Designing a minibinder for a DUF7793 domain-containing protein

The target is a DUF7793 domain-containing protein from Bacteroidota.

Target sequence: MERKIITTATTSKAILELHQSKLVVIRITQPGMLEASDLREILDAQIKLTGKIKSVVVVILKEDTDINTEARKIIFSEELTQYSLKEIYVIKSKIQKILADFYTIFNSTPVPVFTFTKEEPAIDMGTRLSIQHNL

Starting binder: MRRARRFSDEEEEEIVEEIYKLVIAVKQGDDPRETVEVMAELYDRNPGNPALRRVLADIIDILLEHYPDDEEIRAMLRRLLRRIQ

Predicted starting complex, target first:
């Protein structure tokens, strides 16, 4: 019930799901490089999907998704995190997950960031946090 | 279509463990010289591995941002970057 998808939105590189628990799940649908403009398009879709309400967000990357240095800075910027309570990333390559963890050690993030290699525990965590917030 | 995987599962696990140790050492220590030595050794043990080369280059870029005013550290990092390219 709490994981039931109540509405979706689509961008050029992602499908966004709003769940009954108020969790937002963002599934990256394209391989290759995510650019700053892609990230801003996804943010606009999130805002429309949630009505500007802060949400716990799970972002599910494809194994062959690349994020350049400019995009990494923007992902953790105040602009891109302004409607996030917490962000949970599924990074299916263990090496890329360690790189993301390494990046967050050297750079502060405006909201708490968590990483996983598997979708299920990430969605479990996101669902629990979203339910807890909306009690 | 690009293939994402560059390593066997066993190779990936060993490299991930060494990279994790690098992250811990940098977080807990102030001297990046040991970190540069470990990265160079990891590269030397795995020559011609394009996934490792990319990861090491990204780590070097992050460290260069972290040490904007330390000319000696920056020179070390740039030398390693040239070596692995």
């Amino acid at each position: 019930m709490e994981r039931k998808i109540i509405t979706t939105a689509t961008t050029s590189k992602a499908i966004l799901e709003l769940h009954q628990s108020k969790l937002v799940v963002i599934r990256i649908t394209q391989p290759g490089m995510l650019e700053a403009s892609d990230l801003r398009e996804i943010l606009d879709a999130q805002i429309k999907l949630t009505g500007k309400i802060k949400s716990v967000v799970v972002v599910i990357l494809k194994e062959d998704t690349d994020i350049n240095t400019e995009a990494r800075k923007i992902i953790f910027s105040e602009e891109l995190t302004q409607y996030s309570l917490k962000e949970i990333y599924v990074i299916k390559s263990k090496i890329q997950k360690i790189l993301a963890d390494f990046y967050t050690i050297f750079n502060s993030t405006p909201v708490p960031v968590f990483t996983f290699t598997k979708e299920e525990p990430a969605i479990d965590m996101g669902t629990r946090l979203s339910i807890q917030h909306n009690l | 279509m690009r293939r994402a995987r560059r390593f066997s599962d066993e190779e990936e696990e060993e490299i991930v463990e060494e990279i994790y140790k690098l992250v811990i050492a940098v977080k807990q220590g102030d001297d990046p010289r040991e970190t540069v030595e470990v990265m160079a050794e990891l590269y030397d043990r795995n020559p011609g591995n394009p996934a490792l080369r990319r990861v090491l280059a990204d780590i070097i870029d992050i460290l260069l941002e972290h040490y904007p005013d330390d000319e000696e550290i920056r020179a070390m990092l740039r030398r390693l970057l040239r070596r692995i390219q």

All structures and effects on binding described here come from computer prediction, and none from laboratory measurement.

Step 1. The starting binder has no reliable placement on the target, so its helix 3 residues Ile59 and Ile62 have no known partners. If we introduce I59R and I62E, should we expect it to improve? Prediction: No, expect a decline. The variant cannot be placed reliably either. Trading two hydrophobic side chains for charged ones may remove useful packing surface. The starting binder remains the best design so far.

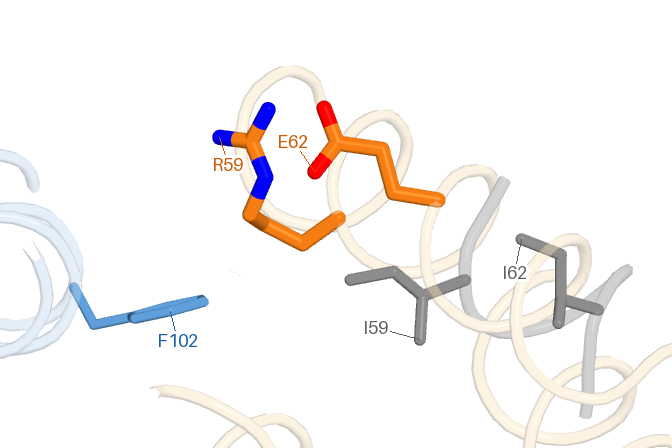
I59R and I62E near target Phe102, with the old binder laid onto the new pose; old side chains are gray, new ones orange and target residues blue. Only one of the repeated predictions is pictured each time, with dashes for its possible hydrogen bonds; the description keeps to bonds found in a majority of the models.

Step 2. Binder Val26, in helix 1, likewise has no assignable contacts. True or false: V26E together with I62E would set the binder back. Prediction: True, the variant fares worse and is dropped. Its position on the target remains uncertain. Like step 1, this replaces hydrophobic residues with charges, though the shared I62E is not tested alone.

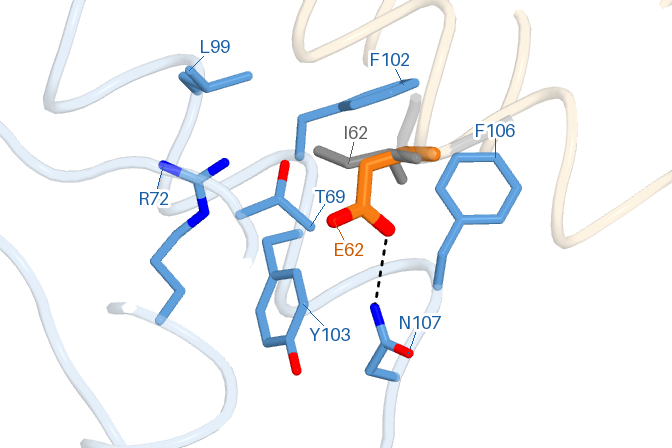
I62E with target Arg72, Leu99, Phe102, Tyr103 and Phe106 among the residues drawn.

Step 3. Binder Glu13 also lies in helix 1, with no known partner. What do E13K and V26I do to binding? Prediction: They weaken it, and neither is kept. One reverses a charge and the other adds a carbon, but without a trustworthy complex, contacts cannot explain the decline.

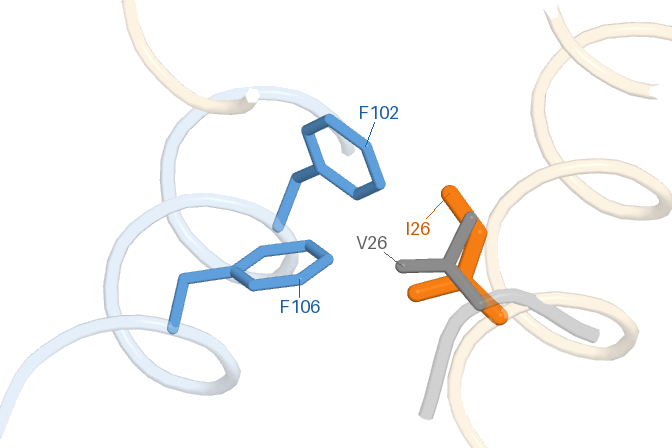
V26I beside target Phe102 and Phe106.

Step 4. Neither Met1, at the binder's tip, nor Val26 has established contacts. If we introduce M1S and V26A, should we expect the binder to improve? Prediction: Yes, improvement expected. A credible complex appears, with binder Ala26 against target Phe102 and Phe106, while Ser1 makes no lasting contact. Location suggests Ala26 matters more, perhaps because alanine favors a helix more than valine or isoleucine, which branch next to the backbone. This becomes the best design so far.

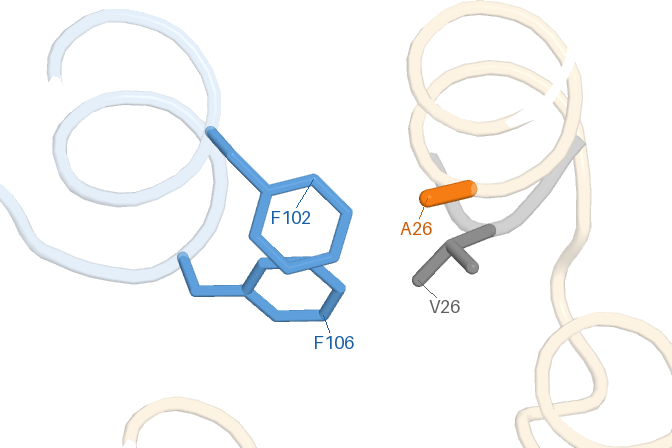
V26A beside target Phe102 and Phe106.

Step 5. Binder Arg6, in a loop, grazes target Asp64, and binder Glu12, in helix 1, rests against target Ile95. True or false: R6E with E12L would cost the binder some of its binding. Prediction: True, binding is lost, and the complex becomes uncertain again. Leucine ought to suit an isoleucine neighbor, so repulsion between binder Glu6 and target Asp64 is one possible cause. Both substitutions are discarded.

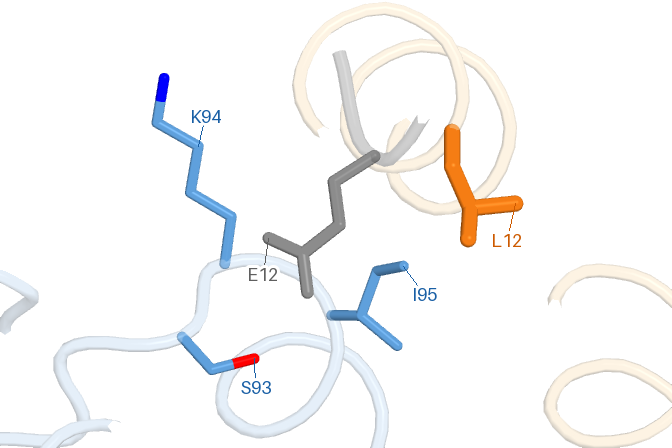
E12L near target Ser93, Lys94 and Ile95, with the variant laid onto the earlier design's pose.

Step 6. Binder Lys27, in helix 1, lies against target Ile105, and binder Ile62 against target Phe102 and Tyr103. What do K27I and I62M do to binding? Prediction: They weaken it greatly and are rejected. No dependable placement survives. Flexible methionine may fit the aromatic rings less snugly, or position 27 may need a long side chain with a polar tip.

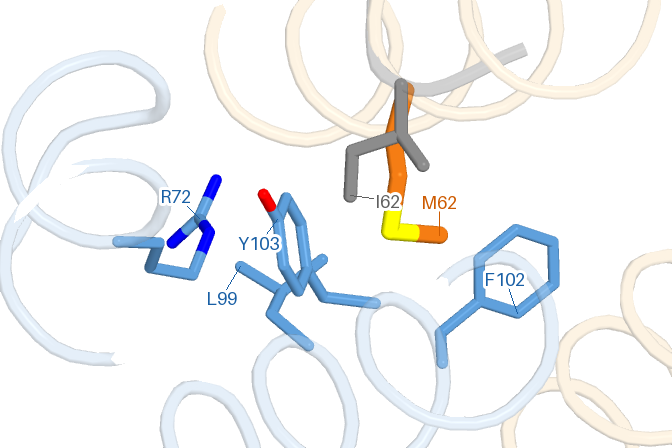
I62M near target Arg72, Leu99, Phe102 and Tyr103, with the variant laid onto the earlier design's pose.

Step 7. Binder Arg6 brushes target Asp64, and binder Glu13 forms a salt bridge with target Lys94. Binder Ile19 (helix 1) meets target Ile98, and binder Leu63 (helix 3) meets target Phe102 and Phe106. If we introduce R6F, E13K, I19F and L63N, should we expect an improvement? Prediction: No, expect a steep decline, with no convincing complex. Like charges facing each other, extra bulk at 19 and a polar amide against aromatic rings could each contribute. None is kept.

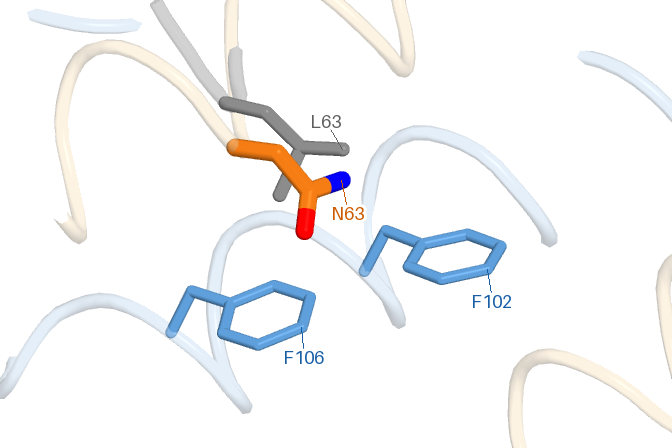
L63N beside target Phe102 and Phe106.

Step 8. In helix 1, binder Val16 leans on target Lys94, and binder Leu22 just reaches target Phe102. True or false: V16I with L22Y would cost the binder some of its binding. Prediction: True, much binding is lost, along with any clear placement. Both side chains grow, so crowding is plausible. The step 4 design stands.

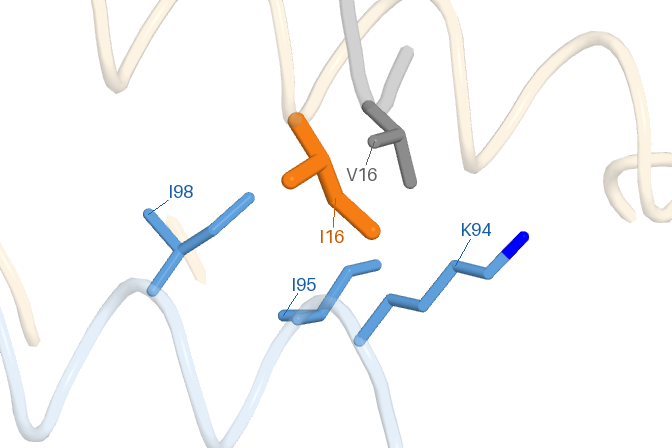
V16I near target Lys94, Ile95 and Ile98, with the variant laid onto the earlier design's pose.

Step 9. In helix 3, binder Asp58 touches target Leu99, and binder Leu63 touches target Phe102 and Phe106. What do D58E and L63M do to binding? Prediction: They strengthen it. Binder Glu58 still touches Leu99 and adds a salt bridge to target Arg72, probably thanks to its longer reach. Binder Met63 keeps only the Phe106 contact. Elsewhere, binder Arg5 and Arg6 pair with target Glu63 and Asp66, while binder Glu13 lets go of target Lys94. Both substitutions carry forward.

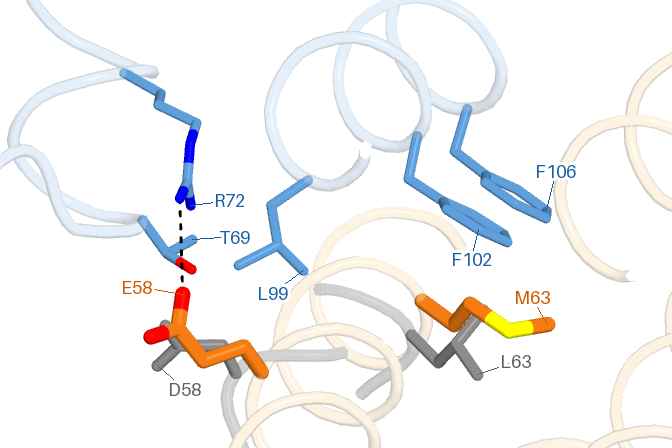
D58E and L63M with target Thr69, Arg72, Leu99, Phe102 and Phe106.

Step 10. Binder Lys27 rests on target Ile105, while binder Asn46, in a loop, has no regular partner. If we introduce K27R and N46H, should we expect the binder to improve? Prediction: No, expect a decline. Binder Arg27 keeps the Ile105 contact and gains a salt bridge to target Asp101, while His46 stays off the target. Binder Arg6 loses its links to target Asp66 and Ile67, but binder Glu13 regains target Lys94. These mixed changes give no clear explanation, and the pair is dropped.

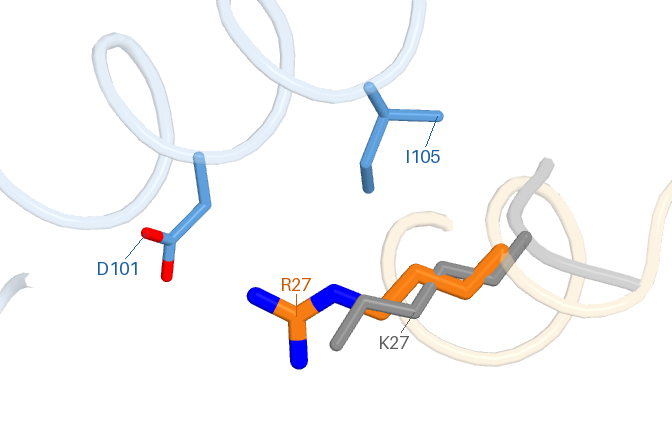
K27R beside target Asp101 and Ile105.

Step 11. Binder Ile19 sits against target Ile98, and the binder's loop residue Asp69 makes no consistent contact. True or false: I19L with D69H would cost the binder some of its binding. Prediction: False; binding is retained at about the same level. Binder Leu19, equal in size to isoleucine, meets the same partner, and His69 finds none. Binder Arg6 again loses its links, which suggests they count for little. The step 9 design stays.

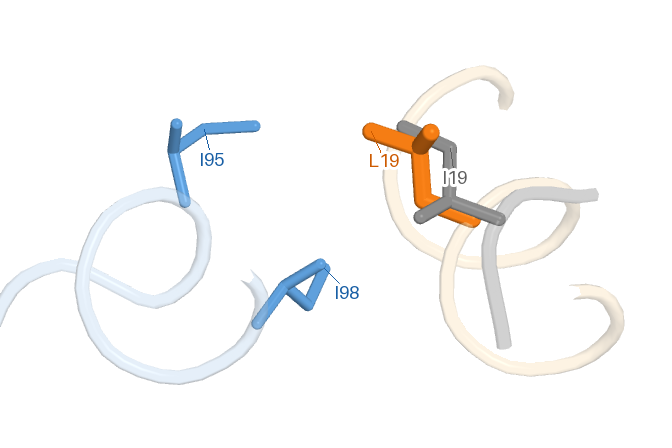
I19L beside target Ile95 and Ile98.

Step 12. In helix 1, binder Ile19 contacts target Ile98, binder Tyr20 skims that same residue, and binder Lys27 contacts target Ile105. In helix 3, binder Val55 skims target Ile95 and Leu99. What do I19L, Y20E, K27R and V55T do to binding? Prediction: They strengthen it. Binder Leu19 and Glu20 both press on Ile98, binder Thr55 settles on Leu99, and binder Arg27 adds the salt bridge to target Asp101. The salt bridges from binder Arg5 and Arg6 disappear. Closer packing along the target's helix may explain the gain, but no single substitution can claim it. All four carry forward.

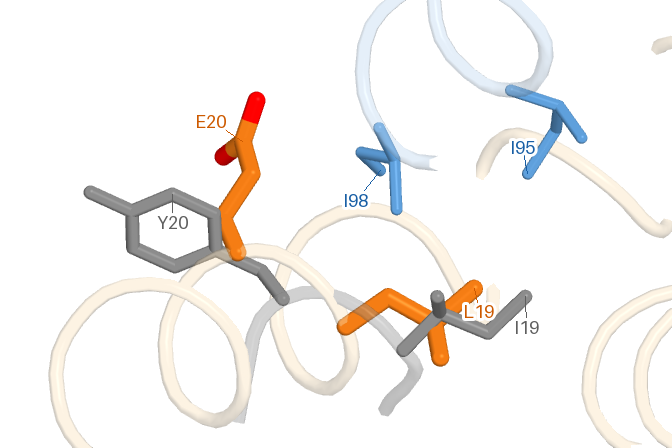
I19L and Y20E beside target Ile95 and Ile98.

Step 13. Binder Leu19 touches target Ile98, and binder Thr55 touches target Leu99. If we introduce L19I and T55F, should we expect the binder to improve? Prediction: No, expect a large decline, even though binder Phe55 reaches target Ile95, Ile98 and Leu99. Binder Ile19 keeps its partner and served in earlier designs, so suspicion falls on the phenylalanine, which may be too bulky for the space. Neither is adopted.

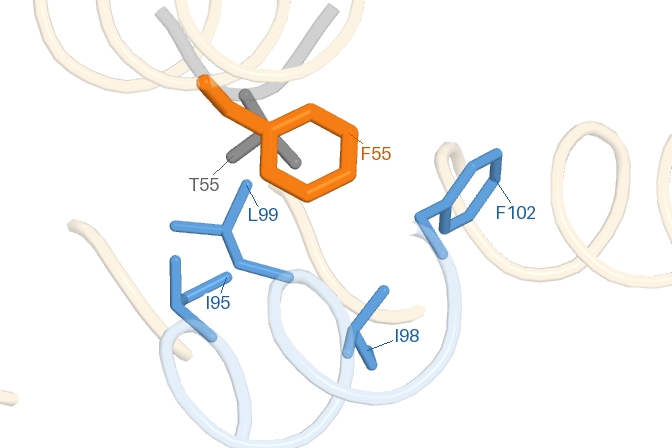
T55F with target Ile95, Ile98, Leu99 and Phe102.

Step 14. Binder Arg27 pairs with target Asp101 and lies on target Ile105, while binder Glu65, in helix 3, pairs with target Lys73. True or false: R27Q with E65Q would cost the binder some of its binding. Prediction: False; binding is largely unchanged. Both salt bridges vanish, but binder Gln27 still lies on Ile105, and binder Gln65 lightly touches target Thr69. Charge pairs exposed to water often contribute little, which may apply here. The step 12 design remains the best design so far.

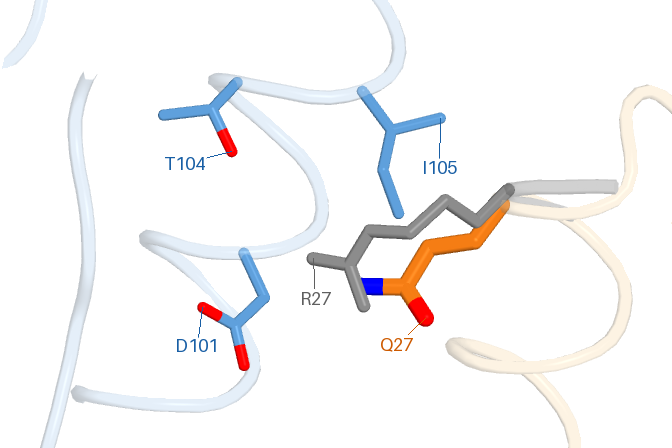
R27Q beside target Asp101, Thr104 and Ile105.

Step 15. Along helix 3, binder Glu58, Ile59 and Glu65 contact target Leu99, Phe102 and Lys73, respectively. Binder His66 rests on target Phe106 and hydrogen-bonds to its backbone. What do E58M, I59V, E65W and H66W do to binding? Prediction: They weaken it sharply, and the set is discarded. The packing partners and hydrogen bond persist, and binder Trp66 also reaches target Asn107. The Lys73 salt bridge goes, but step 14 tolerates that, so the contacts leave this drop unexplained.

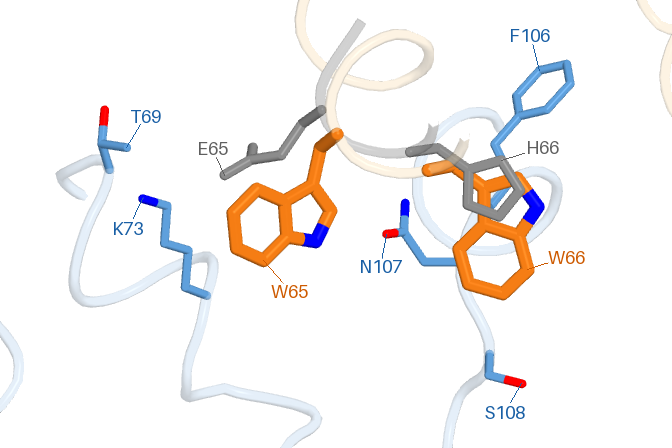
E65W and H66W with target Thr69, Lys73, Phe106, Asn107 and Ser108.

Step 16. Binder Leu22 lies against target Phe102, and binder Arg27 engages target Asp101 and Ile105. If we introduce L22Y and R27W, should we expect the binder to improve? Prediction: No, expect a severe decline, with no reliable placement. L22Y also features in the large drop at step 8, hinting that tyrosine fits poorly there, though tryptophan at 27 could be just as disruptive. Both are left behind.

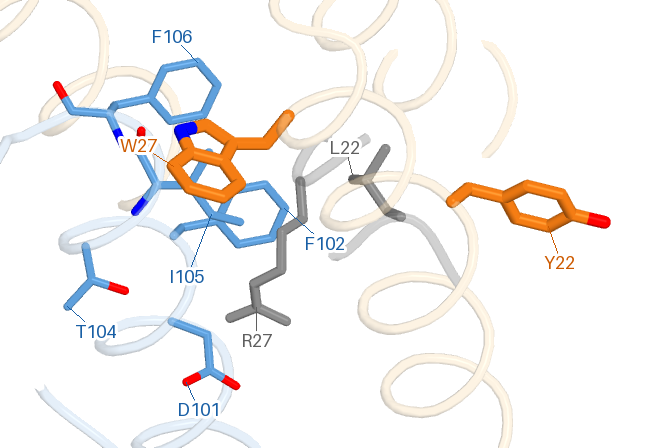
L22Y and R27W near target Asp101, Phe102, Ile105 and Phe106, with the variant laid onto the earlier design's pose.

Step 17. Binder Ile15 brushes target Ile95, and binder Val16 contacts target Lys94 and Ile95. Binder Leu19 meets target Ile98, and binder Met63 meets target Phe106. True or false: I15M, V16M, L19M and M63W would cost the binder some of its binding. Prediction: True, a great deal is lost, and the complex becomes uncertain. Three flexible methionines may blur the shape of helix 1's contact face, and tryptophan may crowd Phe106. Nothing is kept.

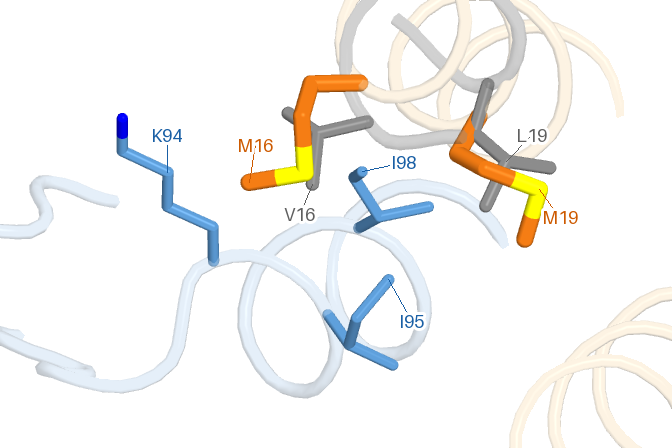
V16M and L19M near target Lys94, Ile95 and Ile98, with the variant laid onto the earlier design's pose.

Step 18. Binder Glu12 touches target Ile95, and binder Glu65 forms a salt bridge with target Lys73. What do E12Y and E65Y do to binding? Prediction: Nothing notable; binding holds steady. Binder Tyr12 stays on Ile95, and binder Tyr65 exchanges the salt bridge for packing against target Lys73 and Asn107. Both positions probably lie at the rim, where rings have room. The step 12 design is retained.

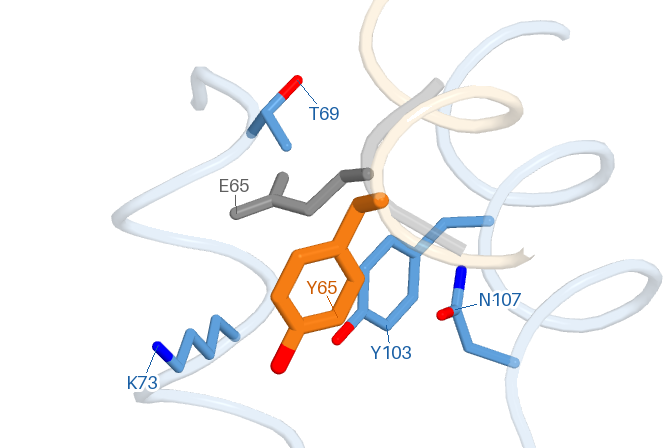
E65Y with target Thr69, Lys73, Tyr103 and Asn107.

Step 19. Binder Ala26 now touches target Ile105, while binder Pro32, in helix 2, has no stable target contact. If we introduce A26L and P32V, should we expect the binder to improve? Prediction: Yes, improvement expected. Binder Leu26 spans target Phe102, Ile105 and Phe106, and binder Val32 joins it on Phe106. Binder Ile62 also gains Phe106, while binder Leu22 leaves Phe102. The pair seems to fill out a hydrophobic cluster, and leucine, like alanine, suits a helix well. Both are kept.

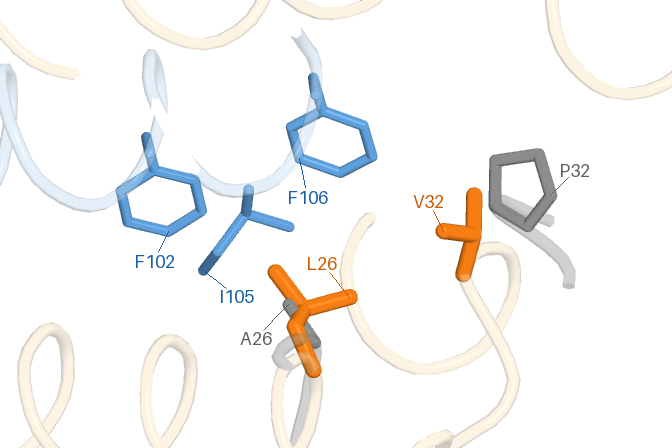
A26L and P32V beside target Phe102, Ile105 and Phe106.

The best design overall combines steps 4, 9, 12 and 19. It has a confidently modelled interface and is predicted to bind far better than the starting binder.

Final binder: SRRARRFSDEEEEEIVEELEKLVIALRQGDDVRETVEVMAELYDRNPGNPALRRTLAEIIDIMLEHYPDDEEIRAMLRRLLRRIQ

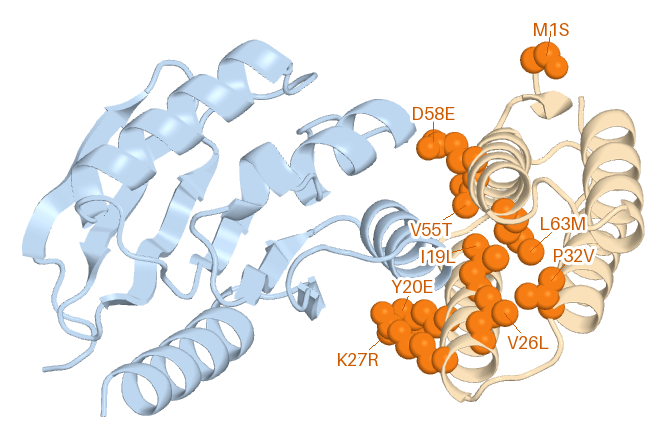
The whole final complex, with the target pale blue, the binder pale orange and side chains that differ from the start as orange spheres.

What does this target want from a binder? The predictions favor two helices covering the hydrophobic residues of the target helix that runs from Lys94 to Phe106. Around target Phe102, Ile105 and Phe106, they favor medium hydrophobic side chains: binder Val23, Leu26, Val32, Ile59, Ile62 and Met63. Binder His66 and Tyr67 also cover Phe106, the histidine adding a hydrogen bond to its backbone. Toward target Ile95, Ile98 and Leu99, they favor compact binder residues: Val16, leucine or isoleucine at 19, and Thr55, with Glu20 alongside.

At the edges, long polar side chains suit the modelled complex. Binder Arg27, Glu58 and Glu65 pair with target Asp101, Arg72 and Lys73, respectively, although the charges at 27 and 65 appear dispensable.

The predictions disfavor variants with aromatic rings at binder positions 19, 22, 27, 55 or 63, or with charges at 26, 59 or 62. Because substitutions always come in groups, each of these warnings is an inference. Overall, the predictions favor a close hydrophobic fit over added bulk or extra salt bridges.